Side-chain swaps in a nanobody against a death-on-curing family toxin

The target was a type II toxin-antitoxin system death-on-curing family toxin from a Ktedonobacteraceae bacterium, possibly just one domain of it: MLTTQQTNKAKECGNILLRCGREGWQKTLDDVQYLTRVTVIEINRLLGYGGALRDDNLLESALAAPKNAGYYEGADLVTQAATLIERLALNHPFIDGNKRTALIAGSTFLFINSFYVVYKDEMDEAAYGIEIELLVAKKDFRRFMQWFEAHIQPYEGGYVDEEG

The starting binder was a 122-residue nanobody (VHH): QVQLQESGGGLVQAGGSLRLSCAKSGRTSRLPLMGWFRQAPGKEREFVAAINWFDGSTNYADSVKGRFTILRDKGMNTAYLQMNSLEPEDTAVYYCAASFLVSYEEEYFLFWGQGTQVTVSS

In silico complex, binder last:
């Protein structure tokens, strides 16, 4: 297993952790990369909703939730991603597009941590939106987690943030 | 951030072939999915093809299966759409798009090129 240093291979440990189970997952928690408020606002803007916040504190609260889950509760990466999605969709920090922004933000969060979301077929693709609706309406986090875990994969080489 | 630039569009006779290119510039982050959509005049934009950047797996709209091939060149950070056996019904503006997740719904694609015109004459 390579070191967890931030380099071109910084996320290779995540690939090994998936094959090694939850014990390896705990080591990855120390290196979790988090989205910034600027990034989440840009996602909302890129989706066509304008990036306008209804309440900045609601956004900051949503961004803090996955970090707190990891730090205080030992939540693994997938749980943190699901927490981010739930809190963005529930807190409603944007004027518009909160559910869609939450979905993409969660996917982006996984991507910068060397994982990506993959649907098996068109039925799975439609299910993602439905699962978010159910998460918000029924707060069935366990159901959402089960679906979410089945639809992510690591990628070779891991994430490398190259500024242009 | 990430910018996509299509090229290779033009006029071609029915039955002919054309290759579109989509170069990614700006930040060089690798994205899990790159693909192509098209929009004919007066119609909704529709999915054409996409490729998983990491494992190379592909997905095609039924209307283009067997005629179009999507390819990637990781070294050139470019995706290609090889279009063979073109029909007048393939006439459209073709858009390159990319996403942080492997999903073929238009709404999940965050980054879009400006489009390139493909015209297939009878």
């Amino acid at each position: 297993m390579l070191t967890t240093q931030q380099t071109n291979k910084a996320k290779e440990c995540g690939n090994i952790l998936l094959r090694c189970g939850r014990e390896g997952w705990q080591k990855t928690l120390d290196d979790v990369q988090y989205l910034t408020r600027v990034t989440v606002i840009e996602i909302n803007r890129l989706l066509g909703y304008g990036g306008a916040l209804r309440d900045d504190n609601l956004l900051e609260s949503a961004l803090a939730a996955p970090k707190n889950a990891g730090y205080y509760e030992g939540a693994d990466l997938v749980t943190q991603a699901a927490t981010l999605i739930e809190r963005l969709a529930l807190n409603h920090p944007f004027i518009d597009g909160n559910k869609r922004t939450a979905l993409i933000a969660g996917s982006t969060f996984l991507f910068i941590n060397s994982f990506y979301v993959v649907y098996k077929d068109e039925m799975d693709e439609a299910a993602y939106g439905i699962e978010i609706e159910l998460l918000v309406a029924k707060k069935d986090f366990r159901r959402f987690m089960q679906w979410f875990e089945a639809h992510i994969q690591p990628y070779e080489g891991g994430y490398v943030d190259e500024e242009g | 951030q990430v910018q996509l630039q299509e090229s290779g569009g033009g006029l071609v006779q029915a039955g002919g072939s054309l290759r579109l290119s989509c170069a990614k510039s700006g930040r060089t982050s690798r994205l899990p999915l790159m693909g192509w959509f098209r929009q004919a005049p007066g119609k909704e934009r529709e999915f054409v093809a996409a490729i998983n950047w990491f494992d190379g797996s592909t997905n095609y709209a039924d209307s283009v299966k067997g005629r179009f091939t999507i390819l990637r060149d990781k070294g050139m950070n470019t995706a290609y759409l090889q279009m063979n056996s073109l029909e007048p019904e393939d006439t459209a503006v073709y858009y390159c798009a990319a996403s942080f997740l492997v999903s073929y719904e238009e709404e999940y694609f965050l980054f879009w090129g400006q489009g390139t015109q493909v015209t297939v004459s009878s």

The site on the target spanned helical residues such as Leu46, Leu47, Arg100, Ile104 and Phe111, a strand and loop from Tyr116 to Tyr119, the nearby Glu125, and the C-terminal tail. The binder's CDR3 made most of the starting contacts, with CDR1 and CDR2 reaching toward the target's Phe111, Tyr116 and tail. Residues are numbered sequentially along each chain, without an antibody numbering scheme.

All structures and binding outcomes here were computed, and none was measured in a laboratory. Every swap was made in the binder, on the best design so far, called the baseline.

Trial 1. S103W replaced a CDR3 serine that lay against the target's Tyr119 and hydrogen-bonded to its Glu125. Predicted binding was weaker, and the swap was dropped. The variant could not be placed reliably on the target. Tryptophan may have been too bulky for a spot where a small hydroxyl had reached the carboxylate.

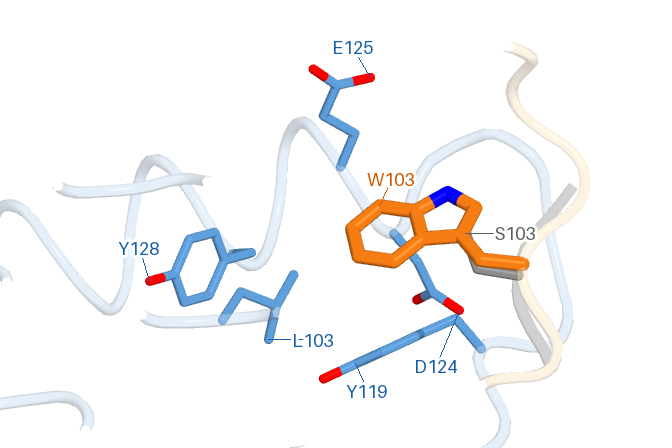
S103W near Tyr119 and Glu125, with the old side chain in gray, the new one in orange and target residues in blue. In every panel, a dashed line is a polar contact in that particular model; the discussion ignores those that don't recur across predictions.

Trial 2. Y108R changed a CDR3 tyrosine that rested on the target's Leu103, Ile104 and Glu125. The baseline stayed, because predicted binding became much weaker. No dependable binding geometry emerged. Arginine probably suited the two aliphatic neighbours poorly, and its charge may have been repelled by the target's nearby Arg100.

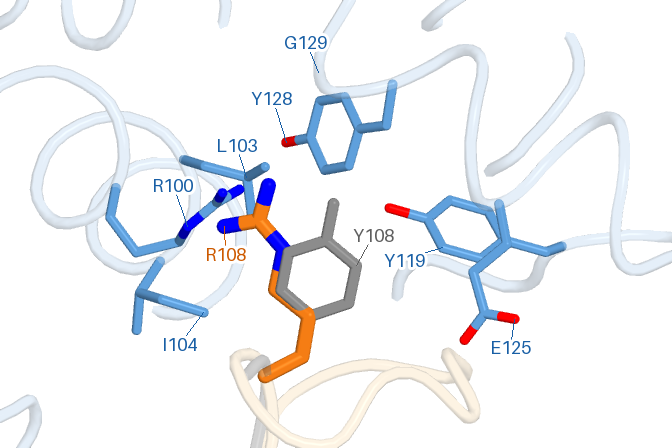
Y108R laid onto the earlier design's pose, among the target's Arg100, Leu103, Ile104 and Glu125.

Trial 3. L31P and V102I were made together. Leu31 in CDR1 only grazed the target's Phe111, while Val102 in CDR3 contacted the target's Tyr116 and Val118 and formed backbone hydrogen bonds with its Val117 and Tyr119. Predicted binding was far weaker, and neither swap was kept. The modelled complex was uncertain. Proline could have distorted CDR1, or the larger isoleucine could have crowded the backbone pairing, but the effects could not be separated.

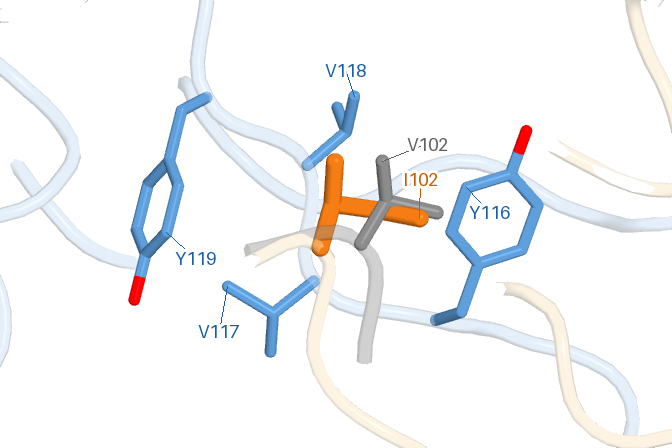
V102I beside the target's Tyr116, Val117, Val118 and Tyr119.

Trial 4. L101I altered a CDR3 leucine that sat against the target's Ser107, Val117 and Tyr119. Predicted binding was stronger, and this design became the baseline. Isoleucine retained Val117 and Tyr119 and exchanged Ser107 for the target's Leu103 and Ile104, while the binder's Thr28 gained contact with the target's Phe111. Moving the branch closer to the backbone apparently gave a better fit to the hydrophobic surface at the same volume.

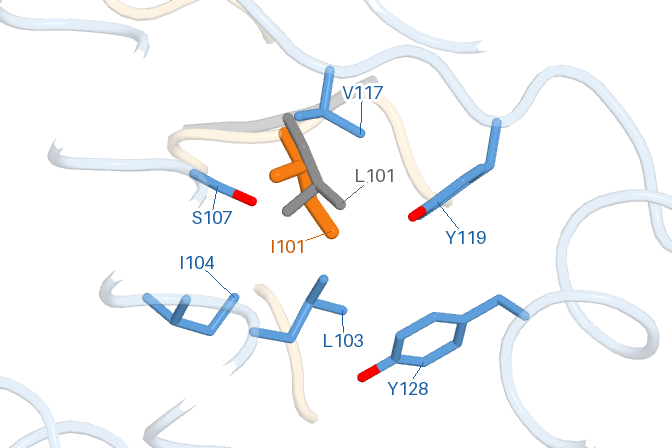
L101I among the target's Leu103, Ile104, Ser107, Val117 and Tyr119.

Trial 5. I101F put an aromatic ring in place of the isoleucine touching the target's Leu103, Ile104, Val117 and Tyr119. The result was much weaker predicted binding, so Ile101 stayed. The variant's position on the target was unresolved. A rigid ring was probably too large for the space between helix and strand.

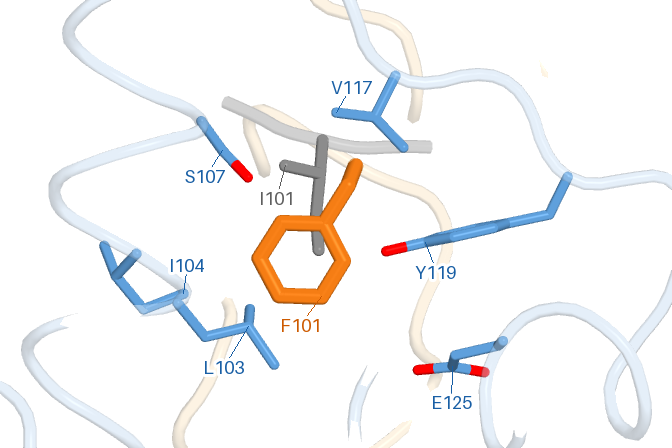
I101F with the target's Leu103, Ile104, Val117 and Tyr119.

Trial 6. S29F was paired with F54H. Ser29 in CDR1 hydrogen-bonded to the target's Glu162, and Phe54 in CDR2 nestled against the target's Phe111, Tyr116 and Tyr155. Predicted binding turned out far weaker, and both were discarded. There was no trustworthy arrangement to inspect. Losing the serine hydrogen bond, adding bulk beside the tail or putting polar histidine in an aromatic cluster could each have contributed.

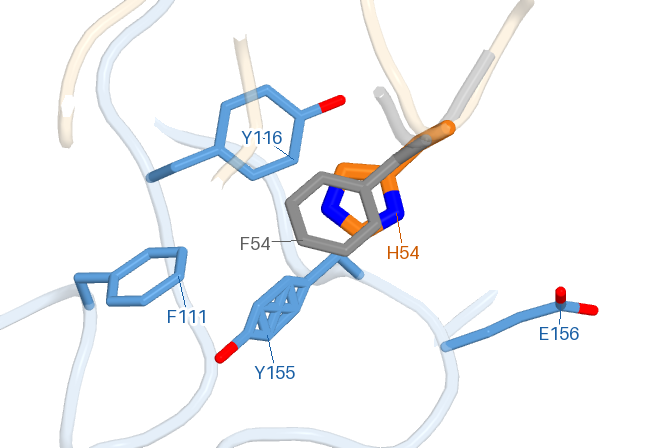
F54H beside the target's Phe111, Tyr116 and Tyr155.

Trial 7. I101W introduced tryptophan where isoleucine met the target's Leu103, Ile104, Val117 and Tyr119. Compared with the baseline, predicted binding was much weaker, and the swap was set aside. As with phenylalanine, no reliable complex was obtained, which supported the idea of a size limit here.

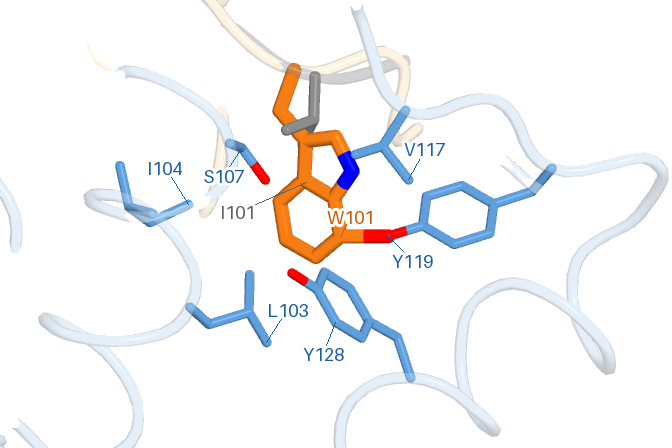
I101W surrounded by the target's Leu103, Ile104, Val117 and Tyr119.

Trial 8. I101V removed one carbon from the same isoleucine, which bridged the target's Leu103 and Ile104 to its Val117 and Tyr119. Predicted binding was weaker, leaving Ile101 in place. Valine held the latter pair but lost both helix residues. Branching near the backbone seemed insufficient without the length to span the gap.

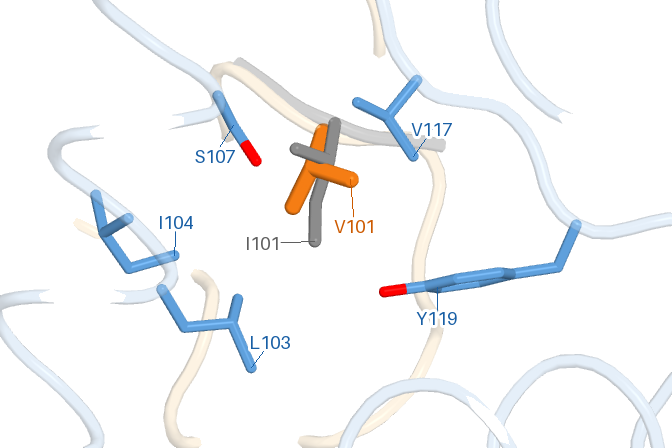
I101V between the target's Leu103 and Ile104 and its Val117 and Tyr119.

Trial 9. L110I changed a CDR3 leucine lying on the target's Leu46, Leu47 and Ile104. This gave weaker predicted binding and was not kept. The placement of the variant was too doubtful to read contacts from. Since the two side chains share a volume, shape was the likely difference, and the exchange favored at position 101 did not transfer.

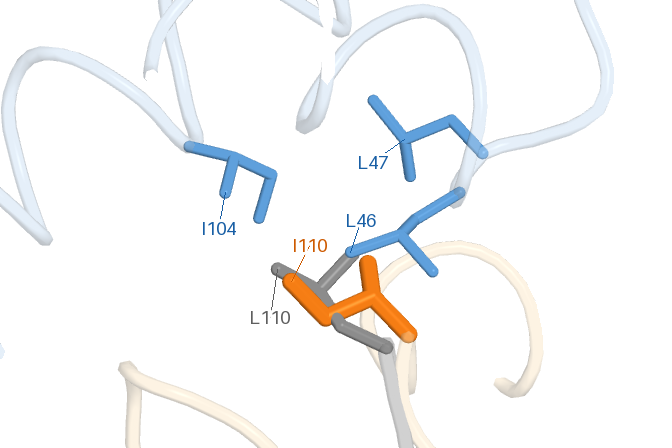
L110I facing the target's Leu46, Leu47 and Ile104.

Trial 10. E105R reversed the charge of a CDR3 glutamate that pressed against the target's Glu125, bringing two negative groups close together. Predicted binding grew stronger, and Arg105 entered the baseline. Arginine still touched Glu125, although no salt bridge appeared, and the binder's Arg27 lost contact with the target's Glu163. Relief of repulsion in an acidic region was the likeliest explanation.

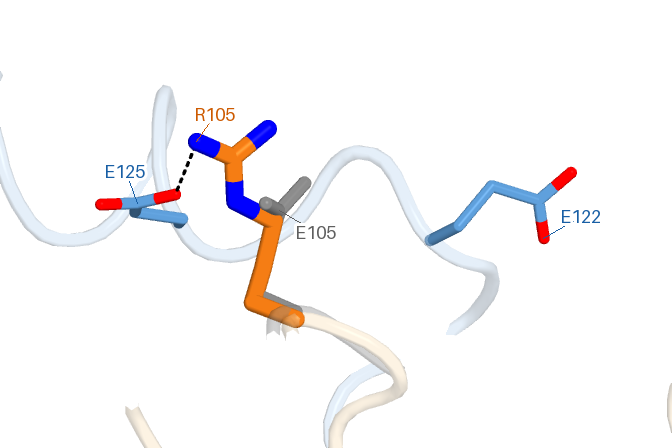
E105R near the target's Glu122 and Glu125.

Trial 11. V102F enlarged the CDR3 valine that touched the target's Tyr116 and Val118 and paired through its backbone with Val117 and Tyr119. The swap was rejected, with far weaker predicted binding. The binder's location on the target became uncertain. Backbone pairing holds two chains close, and a ring may have left too little room for it.

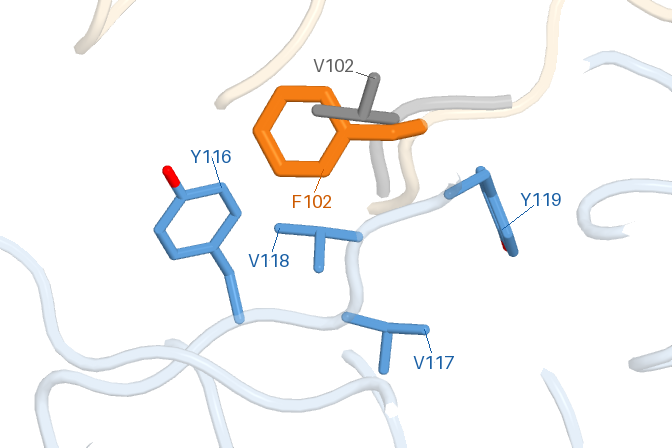
V102F along the target's segment from Tyr116 to Tyr119.

Trial 12. Y104L and Y108R were combined in CDR3. Tyr104 had no persistent contact with the target, whereas Tyr108 now lay on the target's Arg100, Leu103 and Ile104. Predicted binding was much weaker, and the baseline was unchanged. No credible complex resulted. Y108R alone had done similar harm in trial 2 and could have accounted for this, leaving the effect of Y104L unknown.

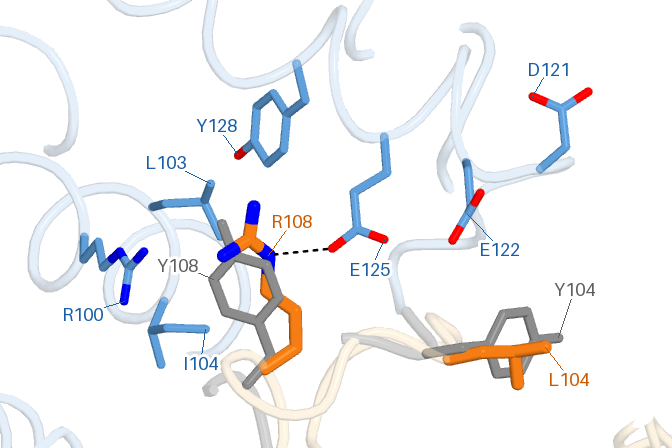
Y104L and Y108R with the target's Arg100, Leu103, Ile104, Glu122 and Glu125.

Trial 13. D55Y replaced a CDR2 aspartate that just brushed the target's Tyr116. Predicted binding came out far weaker, so Asp55 was retained. Tyrosine made only glancing contact with the target's Tyr116 and Pro154. The binder's Ile101 picked up the target's Ser107, and its Leu110 lost the target's Leu46. These small shifts did not explain so large an effect.

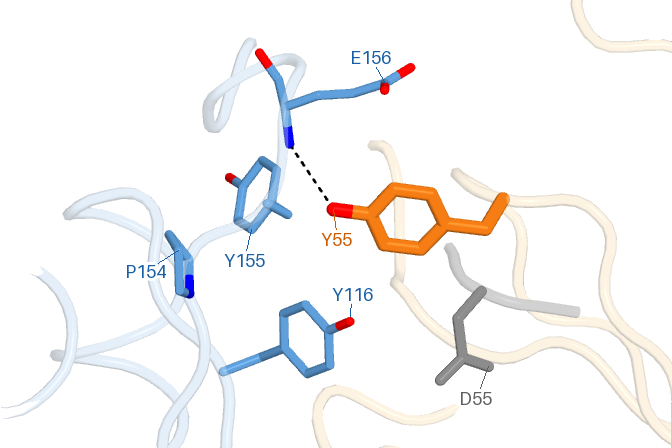
D55Y near the target's Tyr116, Pro154 and Tyr155.

Trial 14. Y108F removed the hydroxyl from the CDR3 tyrosine resting on the target's Arg100, Leu103 and Ile104. With stronger predicted binding, this became the baseline. Phenylalanine kept those partners and added the target's Tyr128. The binder's Arg105 moved from the target's Glu125 to its Met123 and Asp124, hydrogen-bonding to the Met123 backbone. The binder's Glu107 lost its salt bridge to the target's Arg100, and its Arg30 left the target's Tyr155. A wholly nonpolar ring probably settled better into this patch, consistent with the poor results for arginine.

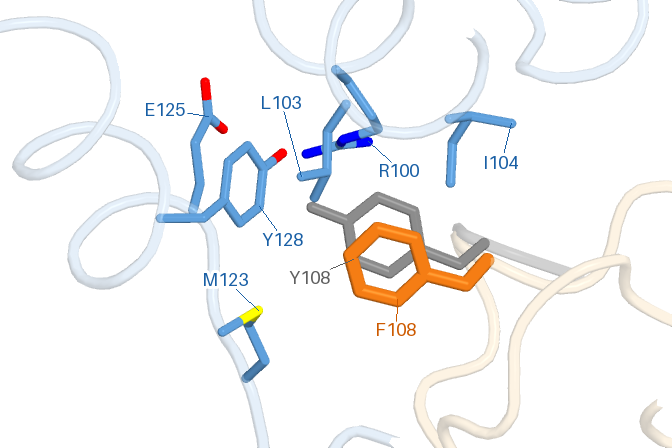
Y108F among the target's Arg100, Leu103, Ile104 and Tyr128.

Trial 15. F54Y added a hydroxyl to the CDR2 ring that contacted the target's Phe111, Tyr116 and Tyr155. Predicted binding was weaker, and Phe54 stayed. Tyrosine kept the same partners. The binder's Glu107 regained its salt bridge with the target's Arg100, while its Arg30 lost a hydrogen bond to the backbone of the target's Gly158. The contacts gave no clear cause, though the hydroxyl may have been costly to bury without a partner.

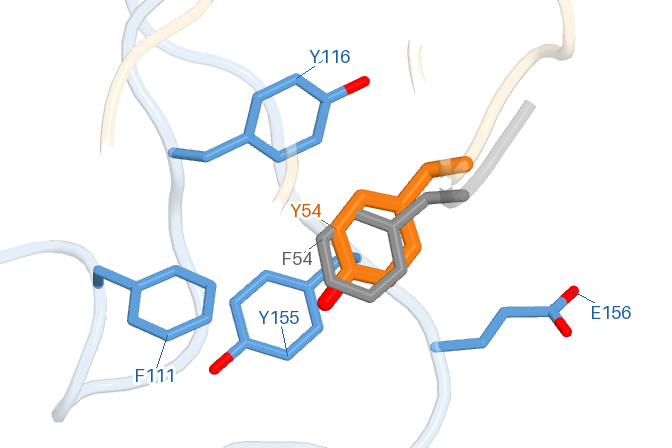
F54Y against the target's Phe111, Tyr116 and Tyr155.

Trial 16. F54I placed an aliphatic side chain at the same spot, where the ring met the target's Phe111, Tyr116 and Tyr155. Weaker predicted binding ruled it out. Isoleucine reached both tyrosines but missed Phe111. Hydrogen bonds from the binder's Asn52 to the target's Tyr116, and from its Arg30 to the target's Glu156 backbone, also disappeared. The cluster seemed to need the breadth of a ring as well as a nonpolar surface.

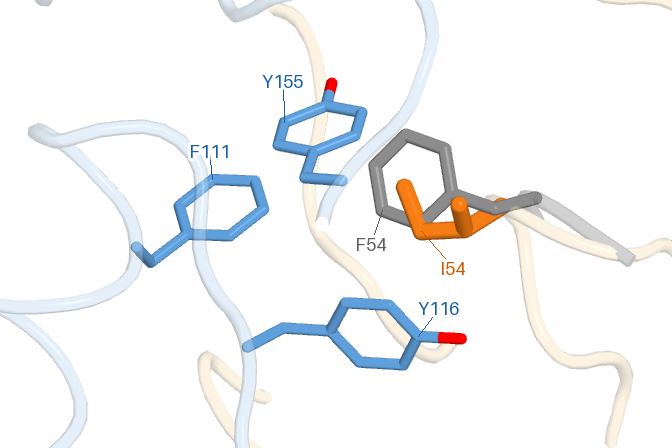
F54I with the target's Phe111, Tyr116 and Tyr155.

Trial 17. R27S and S29A were made together in CDR1. Arg27 formed a salt bridge with the target's Asp161 and a backbone hydrogen bond with its Glu162, which Ser29 only skimmed. Predicted binding was stronger, and both swaps joined the baseline. Ser27 had no lasting contact, and Ala29 lightly touched the target's Tyr159 and Val160. However, the binder's Thr28 gained backbone pairing with the target's Asp161, and its Arg30 gained backbone pairing with Tyr159 and a hydrogen bond to the Gly157 backbone. The smaller side chains may have let the tail lie closer along CDR1, but neither swap could be credited alone.

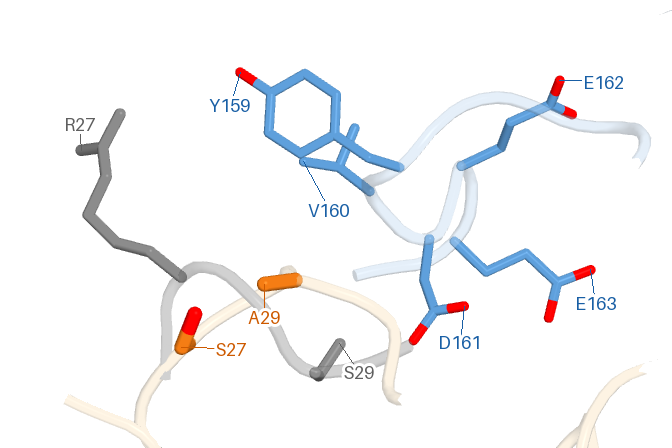
R27S and S29A beside the target's tail from Tyr159 to Glu163.

Trial 18. L110F replaced the CDR3 leucine then touching the target's Leu46 and Leu47. Predicted binding was weaker, and the leucine was kept. Phenylalanine held Leu47 but traded Leu46 for the target's Ile104. The binder's Ile101 lost Ile104 and gained the target's Val117, its Glu107 and Phe108 left the target's Arg100, and its Ser103 and Tyr104 engaged the target's Glu125. The ring appeared to shift CDR3. Together with trial 9, this suggested a preference for leucine's particular shape.

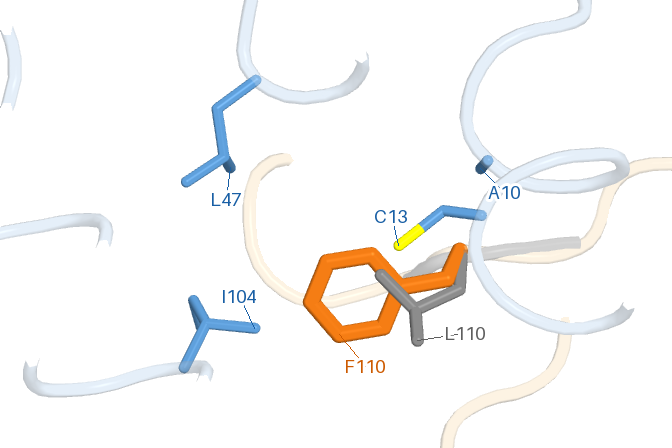
L110F with the old binder laid onto the new pose, near the target's Ala10, Cys13, Leu47 and Ile104.

The best design overall came from trial 17 and carried R27S, S29A, L101I, E105R and Y108F. Its predicted binding was much stronger than that of the starting design, and its interface was modelled with confidence.

Its sequence was: QVQLQESGGGLVQAGGSLRLSCAKSGSTARLPLMGWFRQAPGKEREFVAAINWFDGSTNYADSVKGRFTILRDKGMNTAYLQMNSLEPEDTAVYYCAASFIVSYREEFFLFWGQGTQVTVSS

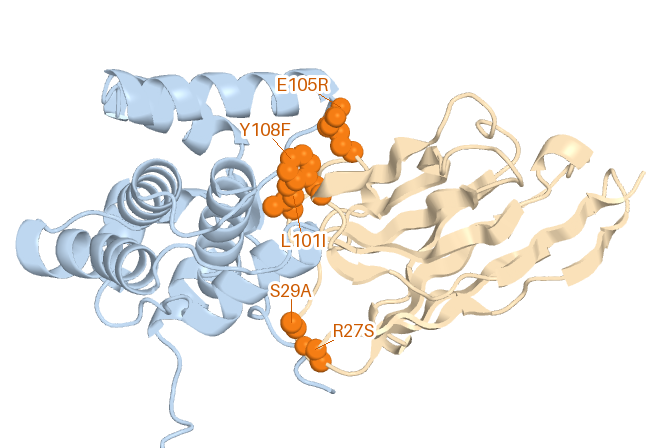
The whole final complex, with the target in pale blue, the binder in pale orange and side chains that differ from the start as orange spheres.

For this target, the predictions favored a closely fitted hydrophobic CDR3. The binder's Val102 paired through its backbone with the target's Val117 and Tyr119. Position 101 did best with isoleucine against the target's Ile104 and Tyr119, position 108 with phenylalanine against its Arg100, Ile104 and Tyr128, and position 110 with leucine on its Leu46 and Leu47. In CDR2, phenylalanine was preferred at 54 for the target's Phe111, Tyr116 and Tyr155, with the binder's Asn52 hydrogen-bonding to Tyr116.

Around that core, the predictions favored arginine over glutamate at binder position 105, near the target's acidic loop, although it kept no steady contact in the final model. They also favored the small pair Ser27 and Ala29. With these in place, the binder's Thr28 and Arg30 hydrogen-bonded along the backbone of the target's tail, and its Arg30 and framework Lys24 formed salt bridges with the target's Asp161.

The predictions argued against aromatic bulk at binder positions 55, 101, 102, 103 and 110, a shorter side chain at 101, isoleucine at 54 or 110, a hydroxyl on the ring at 54 or 108, and arginine at 108.